# Antibody Contacts on a Bulb-Type Lectin Domain

## The Site and the Starting Antibody

The most distinctive residue at this site is a phenylalanine carried on a loop of the target, with a glutamate before it and a glycine and an arginine after it. It offers a binder a greasy, aromatic surface in otherwise mostly polar surroundings. The target is a bulb-type lectin domain-containing protein from Streptomyces, and the binder is an antibody Fv. Calculation, not experiment, stands behind every structure and every verdict on binding given here.

Target: MQASQTLYAPFALNHNESVSSNTATLVMQSDGNLVVYDEFGRARWASRTVGQGWTAQFQTDGNFVVYTRNGRAVWDSKTAGHPGSRLAVQDDGNVVIYDGSQAIWSTGTAH

Starting design: VH: QVQLQQSGAEVKKPGSSVKVSCKASGGTFNDYAYSWVRQAPGQGLEWMGGIDPKYGTANYAQKFQGRVTITADESTSTAYMELSSLRSEDTAVYYCAQSRNLYSYLQYWGKGTLVTVSS VL: SYVLTQPPSASGTPGQRVAISCSGSNSNTVINLVHWYQQLPGAAPKLLIYSNKYRASGVPDRFSGSNSGTSASLAISRLQSEDEADYYCAALGGGPQLFVFGGGTKVTVL

This is the structural model for those sequences.
């Protein structure tokens, strides 16, 4: 059962690591891009960090950040200040950060 | 529909190199990724590496790092796999396979290229 | 290194149901989306099931797939003589080994 996945900080995706629901795969690619694919392999969202991203870090402050190998932030969800948040890879295809019951960020990839 | 035509069988001596080709037809070459998978006689499938021609990005299984080079030529719609420093245990059928991207299932497969390494 | 484990063989008589498991390296390993490939004797592999449960084009509905999160399964209902083949599961490996195949299961139709 590859149902919706809930991830708690601290959580990281290094190169070629992924988390999947039945309809979404969130992958930190070796080309440096963080991408959400649907179940047919179509790209639905990306951080647009090709050539730069080394790791995607879901942090205890609630922020989700793509860093370079040298530790420079090149993309973030802009959700710092929300400690205790969770990152959900959902069976509707969306990837969402929740603070409690409130969605505070998403990829907008429901389908 | 999509077809992957591979180069013919090869017989090689230990220590040499082999380069296998995989010509894609029936689609736009750069819209897909290409993987190489080998199968030794009586054995299972082993992913060797793959390439996304759009970005020129190749990924290699750790076992083959340093011996394998995977390339793509958009002008001929052809992917290549070159394996160097051949040993007898490299005797296998080498398949190319096409996917929508490097992180997706291998939708279409070539018929395979037998490489035999013997002295 | 990430390993997918399958039974080396399975068998049934025509009309029976055969199921093949695919599990990760340890009991706590979450398996990503799992794909299944069929290899008929002397042939190249072909895609059978993708993303745990979706049948590739032309695959009969007697083939079905599922994934519990730690173990995936391919089931063949109404087993037929043409189902005699090797079956491989595959998933993302999460590192330099981008894709991992299971060791394969030889299905014999008795």
């Amino acid at each position: 059962m590859q149902a919706s996945q809930t991830l708690y900080a601290p959580f990281a995706l290094n190169h070629n690591e992924s988390v999947s629901s039945n309809t979404a795969t969130l992958v930190m690619q070796s080309d440096g891009n963080l991408v959400v694919y649907d179940e047919f392999g179509r790209a639905r969202w990306a951080s647009r960090t090709v050539g730069q991203g080394w790791t995607a870090q879901f942090q205890t402050d609630g922020n989700f950040v793509v860093y370079t190998r040298n530790g420079r932030a090149v993309w973030d969800s802009k959700t710092a200040g929300h400690p205790g948040s969770r990152l959900a890879v959902q069976d509707d295809g969306n990837v969402v950060i929740y603070d409690g019951s409130q969605a505070i960020w998403s990829t907008g990839t429901a389908h | 529909q999509v077809q992957l035509q591979q180069s013919g069988a090869e017989v090689k001596k230990p220590g040499s190199s082999v380069k296998v080709s995989c010509k894609a037809s029936g689609g736009t070459f750069n819209d897909y990724a290409y993987s190489w998978v080998r199968q030794a006689p009586g054995q299972g499938l082993e992913w060797m590496g793959g390439i996304d021609p759009k970005y020129g990005t190749a990924n290699y299984a750790q076992k083959f790092q340093g011996r394998v080079t995977i390339t793509a030529d958009e002008s001929t719609s052809t992917a290549y796999m070159e394996l160097s420093s051949l040993r007898s245990e490299d005797t296998a059928v080498y398949y190319c396979a096409q996917s929508r991207n490097l992180y997706s299932y291998l939708q279409y497969w070539g018929k395979g290229t037998l490489v035999t390494v013997s002295s | 290194s990430y390993v997918l484990t399958q039974p080396p063989s399975a068998s049934g008589t025509p009309g029976q149901r055969v199921a093949i498991s695919c599990s990760g390296s340890n009991s706590n390993t979450v398996i990503n989306l799992v794909h299944w490939y069929q290899q008929l004797p002397g042939a190249a592999p072909k895609l059978l099931i993708y993303s745990n449960k979706y049948r590739a084009s032309g695959v009969p509905d007697r083939f079905s797939g599922s994934n519990s999160g730690t173990s995936a399964s391919l089931a063949i209902s109404r087993l037929q003589s043409e189902d005699e083949a090797d079956y491989y599961c595959a998933a993302l490996g999460g590192g330099p080994q981008l894709f991992v195949f299971g060791g394969g299961t030889k299905v014999t139709v008795l």

Residues are numbered sequentially along each chain, not by an antibody scheme. The prefixes H: and L: mark the binder's heavy and light chains; residues without a prefix belong to the target.

The phenylalanine is F40. In the starting model, L:Y50 lay against it, while L:S51 and L:Y54 met its neighbor E39. The heavy chain reached G41 and R42 through H:R100, and Y37 through H:N101. Farther along, H:Y103 and H:N59 met N16 and S30, and the light chain's first and third loops covered the stretch from N16 to N22, together with Q2.

## CDR-H3 Beside N16 and Y37

Trial 1 made the mutation H:Y103L, in the third heavy-chain loop. Predicted affinity fell far below that of the starting design, which remained the incumbent. The tyrosine had hydrogen-bonded to N16 and to the backbone of S30 while resting against N16, V27, Q29 and Y37. With leucine, the model gave no trustworthy placement, so no replacement contacts can be read. Leucine is greasy but can form no side-chain hydrogen bonds, which probably suits this mixed polar and aromatic pocket poorly.

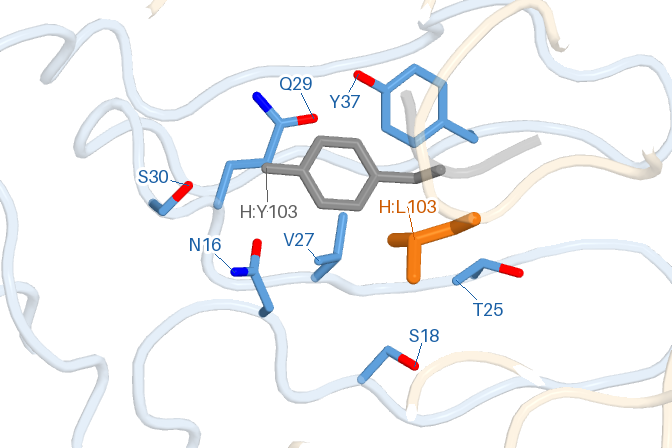
Close-up of H:Y103L with target residues N16, V27, Q29, S30 and Y37; the old side chain is gray, the new one orange and the target's residues blue. These views use one predicted model apiece and draw its polar contacts as dashes; the text counts only contacts that most of the models share.

## CDR-L1 and CDR-L3 Along N16 to N22

Trial 2 combined L:L33V in the first light-chain loop with L:G94S in the third. The pair ranked far worse than the incumbent, which stayed in place. L:L33 had covered S20 and N22, and L:G94 had only grazed N16 and E17. Neither new residue could be placed with confidence. Valine is smaller than leucine and may fill the space less well, but the trial cannot separate its effect from that of the serine.

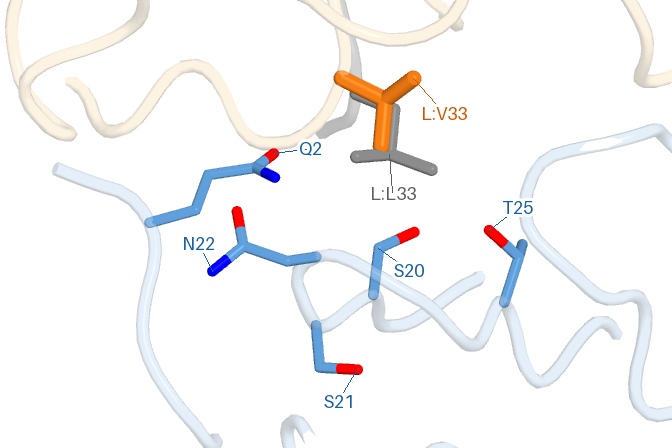
Close-up of L:L33V with target residues S20, S21, N22 and T25.

Trial 3 paired L:N32R with L:G95S, again in the first and third light-chain loops. The double mutant ranked better in the predictions and became the incumbent. L:N32 had hydrogen-bonded to S18; the arginine instead reached the backbone of A3 and lay against S20 and S21. At position 95, the glycine's own backbone had bonded to N16, whereas the serine's side chain bonded to the backbone of H15 and touched N16. Both new side chains are longer and polar, which may suit this polar strand, but the credit cannot be divided here.

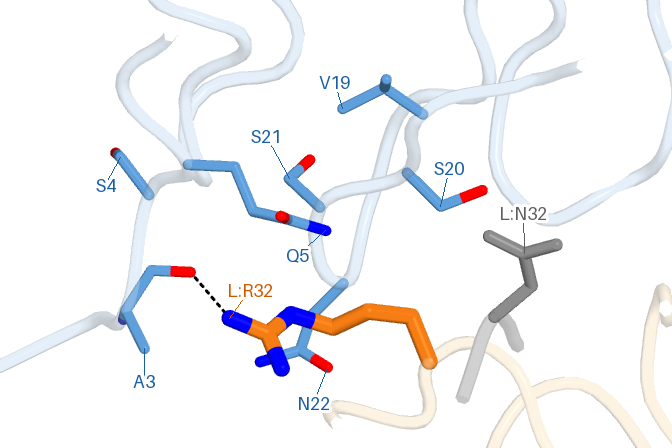
Close-up of L:N32R with target residues A3, S20, S21 and N22.

Trial 4 introduced L:L33R. It was predicted to diminish binding, and the incumbent was kept. The leucine had been resting on N22 and E39. The arginine kept both neighbors and added S21, with side-chain hydrogen bonds to T25 and the backbone of D38, and a bond from its own backbone to N22. On paper that is a richer set of contacts, so the contacts do not explain the drop.

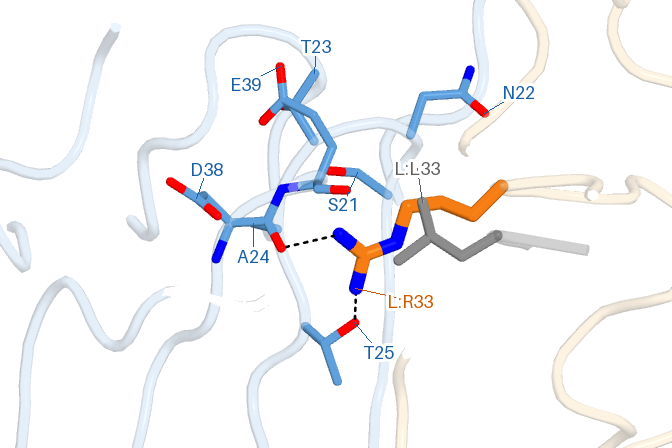
Close-up of L:L33R with target residues S21, N22, T25, D38 and E39.

## CDR-L2 at F40, and the Tip of CDR-L3

Trial 5 made the mutation L:Y54H in the second light-chain loop. Predicted affinity rose, and the histidine was carried forward in the new incumbent. Both side chains lay against F40, and a contact between H:T57 and D31 disappeared elsewhere. Histidine keeps an aromatic ring for F40, which may be why the swap was tolerated; why it was an improvement, the contacts do not show.

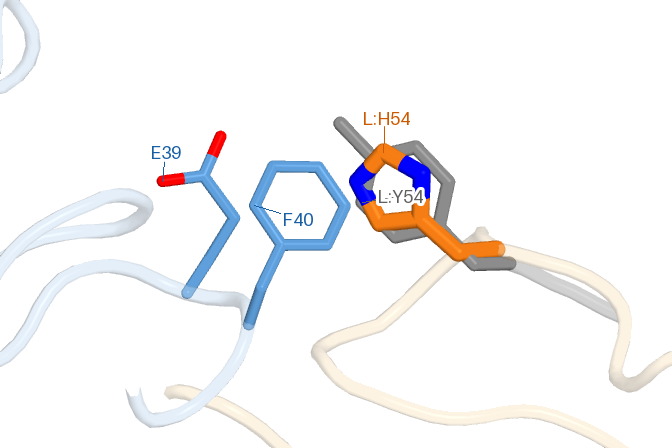
Close-up of L:Y54H with target residues E39 and F40.

Trial 6 changed L:P96S in the third light-chain loop. This too was predicted to boost binding, and the serine joined the incumbent. Neither the proline nor the serine had a steady contact with the target, so the gain has no explanation at the interface itself.

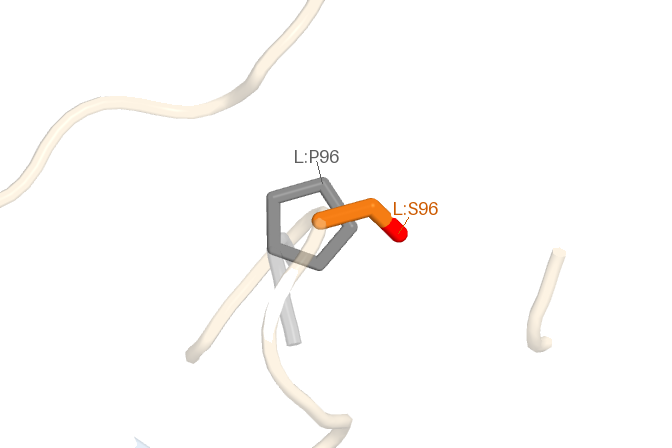
Close-up of L:P96S, with no target residue close enough to be drawn.

## CDR-H3, CDR-L1 and CDR-H2

Trial 7 made the mutation H:Y103S. The variant ranked far worse, and the incumbent stood. The tyrosine's bonds to N16 and the S30 backbone, and its broad contact with N16, V27, Q29 and Y37, gave way to a model without a reliable pose. Serine is polar but small and has no ring, so it probably cannot fill the tyrosine's place.

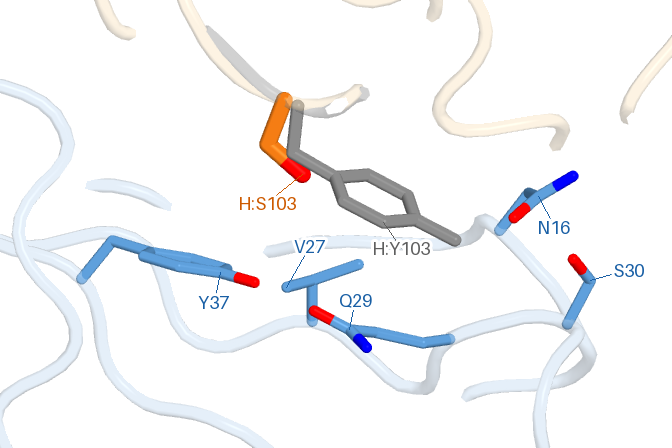
Close-up of H:Y103S, the variant laid onto the earlier design's pose, with target residues N16, V27, Q29, S30 and Y37.

Trial 8 made the mutation L:R32N, restoring the starting residue at that position alone. Predicted affinity fell, and the arginine stayed. By this stage the arginine only brushed Q2 and S20, while the asparagine regained its hydrogen bond to S18. The listed contacts would suggest the opposite result, so they do not account for it. The trial does isolate position 32: in this background, arginine was favored over asparagine.

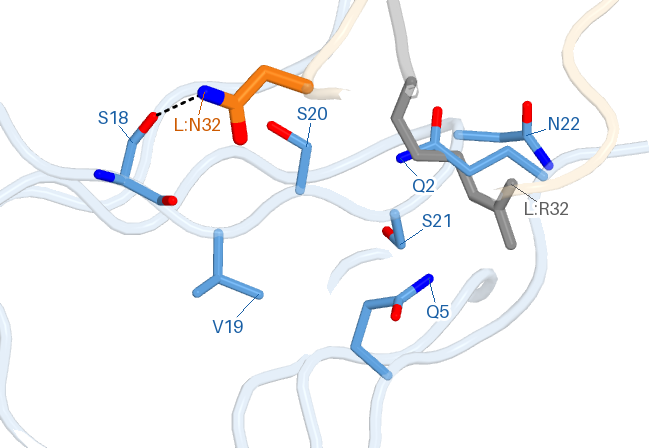
Close-up of L:R32N with target residues Q2, S18, S20 and S21.

Trial 9 combined H:Y55K and H:T57D, both in the second heavy-chain loop, with L:S51A in the second light-chain loop. The trio ranked worse, leaving the incumbent unchanged. H:Y55 gave up its contact with V50 for a salt bridge from lysine to D31. H:T57 had lightly touched D31, and the aspartate held no steady contact. L:S51 lost its side-chain hydrogen bond to the backbone of E39, though the alanine still touched E39. The lost contacts may have outweighed the new salt bridge, but no single mutation can be blamed.

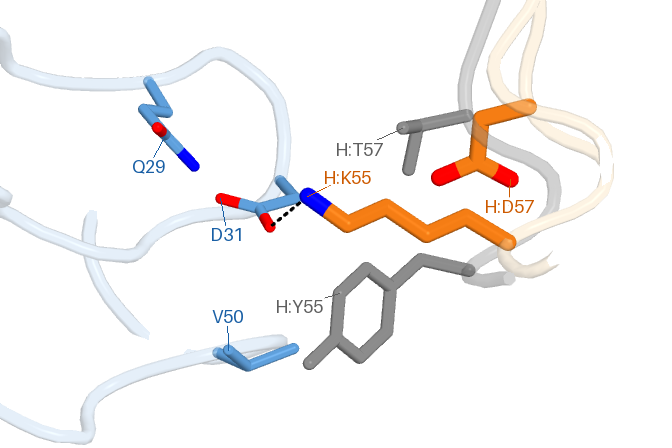
Close-up of H:Y55K and H:T57D with target residues Q29, D31 and V50.

## CDR-L2 and CDR-H3 Revisited

Trial 10 made the mutation L:H54M. Predicted affinity dropped sharply, and the histidine was retained. The histidine had rested on F40; the methionine made only glancing contact, and the whole pose shifted. Methionine is greasy but not aromatic, so a ring probably suits this place better.

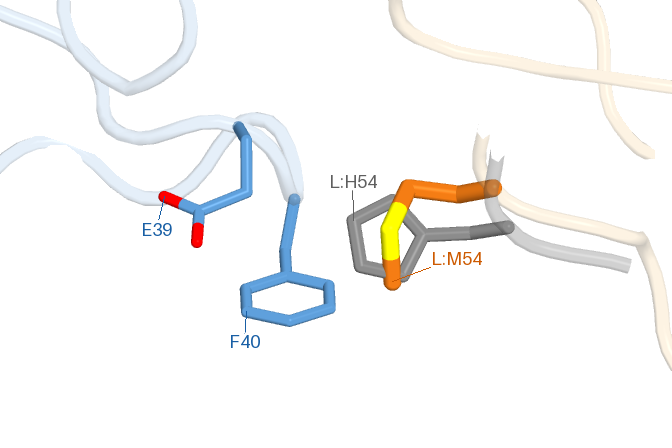
Close-up of L:H54M with target residues E39 and F40.

Trial 11 made the mutation H:Y103F. It ranked worse, so the incumbent again held. Phenylalanine kept the contacts with V27, Q29 and Y37 but lost the one with N16, along with the hydrogen bonds to N16 and the S30 backbone. Since phenylalanine differs from tyrosine only in lacking the hydroxyl, the lost polar contacts are the likely cause.

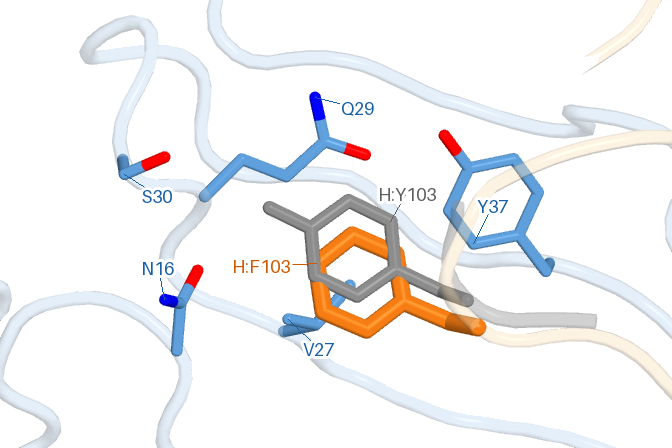
Close-up of H:Y103F with target residues N16, V27, Q29, S30 and Y37.

## Heavy-Chain Loops and the Edge of CDR-L1

Trial 12 paired H:N30S in the first heavy-chain loop with H:L102P in the third. The prediction was essentially unchanged, and the incumbent was not replaced. None of the old or new side chains had a steady target contact, which fits the flat result. Elsewhere, H:T57 came to rest on S30.

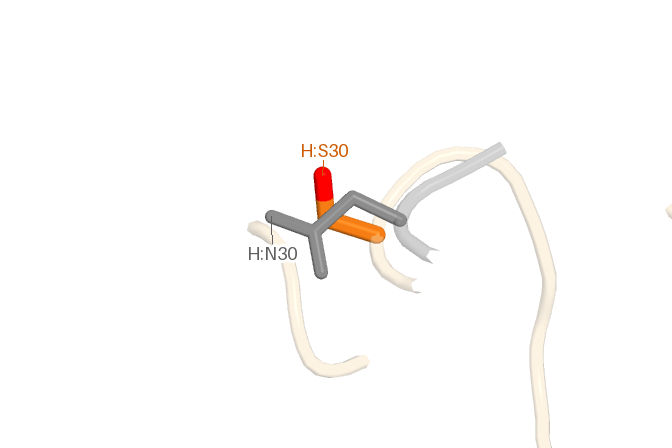
Close-up of H:N30S, with no target residue close enough to be drawn.

Trial 13 combined H:T57K with H:Y103S. The pair ranked far worse, and the incumbent remained. H:T57 had just touched D31, H:Y103 had its usual contacts, and neither replacement could be placed reliably. As H:Y103S had already done similar harm alone, the result says little about the lysine.

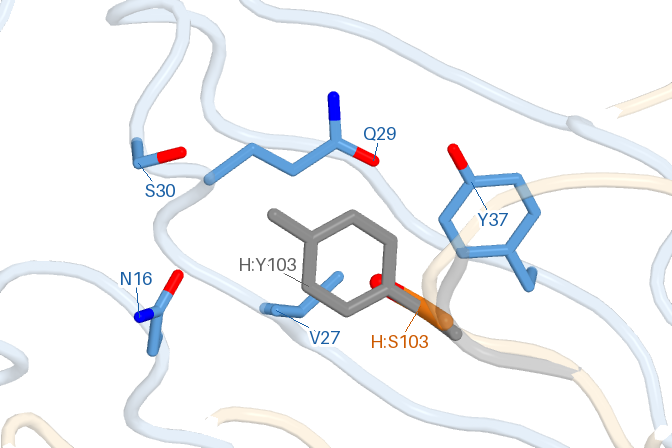
Close-up of H:Y103S with target residues N16, V27, Q29, S30 and Y37.

Trial 14 brought together H:S99G and H:L102P in the third heavy-chain loop and L:T29S in the first light-chain loop. Together they were predicted to boost binding, and all three entered the incumbent. None of these positions held a steady target contact before or after. The one change noted elsewhere, H:D52 coming near the like-charged D31, would not be expected to help. The gain is therefore unexplained and belongs to the set.

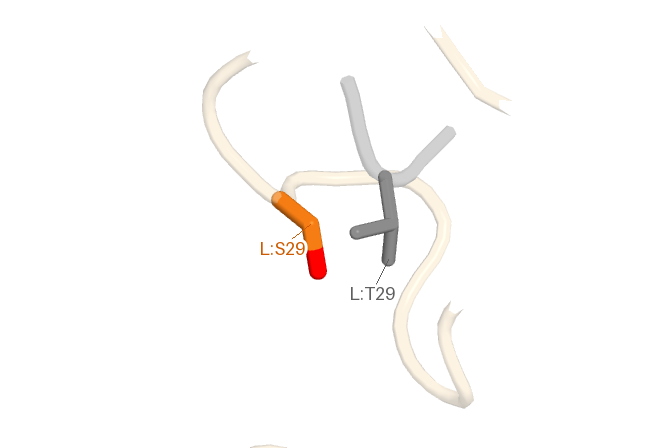
Close-up of L:T29S, with no target residue close enough to be drawn.

Trial 15 made the mutation H:Y103F in this new background. It ranked far worse, and the incumbent was kept. The contact changes matched those of trial 11: V27, Q29 and Y37 were still touched, while the contact with N16 and both hydrogen bonds were gone. The same loss of polarity is the likely reason; the contacts do not show why the fall was larger.

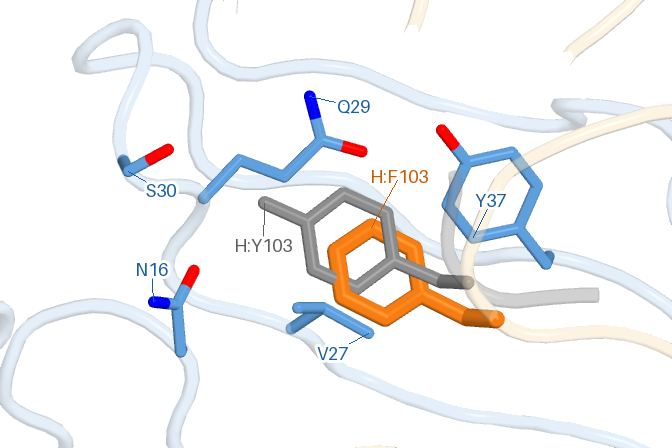
Close-up of H:Y103F with target residues N16, V27, Q29, S30 and Y37.

The incumbent from trial 14 was thus the best design overall, and it ranked far better than the start in the predictions.

Final design: VH: QVQLQQSGAEVKKPGSSVKVSCKASGGTFNDYAYSWVRQAPGQGLEWMGGIDPKYGTANYAQKFQGRVTITADESTSTAYMELSSLRSEDTAVYYCAQGRNPYSYLQYWGKGTLVTVSS VL: SYVLTQPPSASGTPGQRVAISCSGSNSNSVIRLVHWYQQLPGAAPKLLIYSNKHRASGVPDRFSGSNSGTSASLAISRLQSEDEADYYCAALGGSSQLFVFGGGTKVTVL

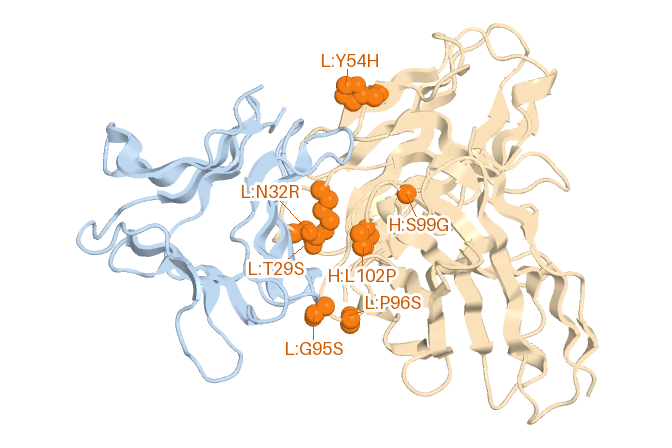
The whole final complex, with the target in pale blue, the binder in pale orange and the side chains that differ from the start as orange spheres.

## What This Target Wants From a Binder

The predictions favor a tyrosine at H:103 above all. Leucine, serine and phenylalanine each ranked worse there, which suggests that the pocket of N16, V27, Q29, S30 and Y37 wants an aromatic ring and a hydroxyl in one side chain. H:N59, bonded to N16 and S30, supports the same region but was never varied.

Around F40, aromatic side chains look suitable. L:54 accepted tyrosine and, better, histidine, but not methionine. In the final model the histidine rests on E39, while L:Y50 and H:Y105 cover F40. H:R100 bonds to the backbone of F40 despite lying near the like-charged R42.

Along the N-terminal strands, L:33 is best left as leucine, which rests on N22: arginine ranked worse alone, and valine did so only alongside another mutation. Arginine is favored at L:32, though its contacts do not say why. In the second heavy-chain loop and at L:51, the combined changes advise caution about giving up H:Y55 on V50 or the bond from L:S51 to E39, without proving either essential.

Finally, positions without target contact still matter. L:P96S was predicted to help on its own, and H:S99G, H:L102P and L:T29S did so as a group, so contacts alone are an incomplete guide.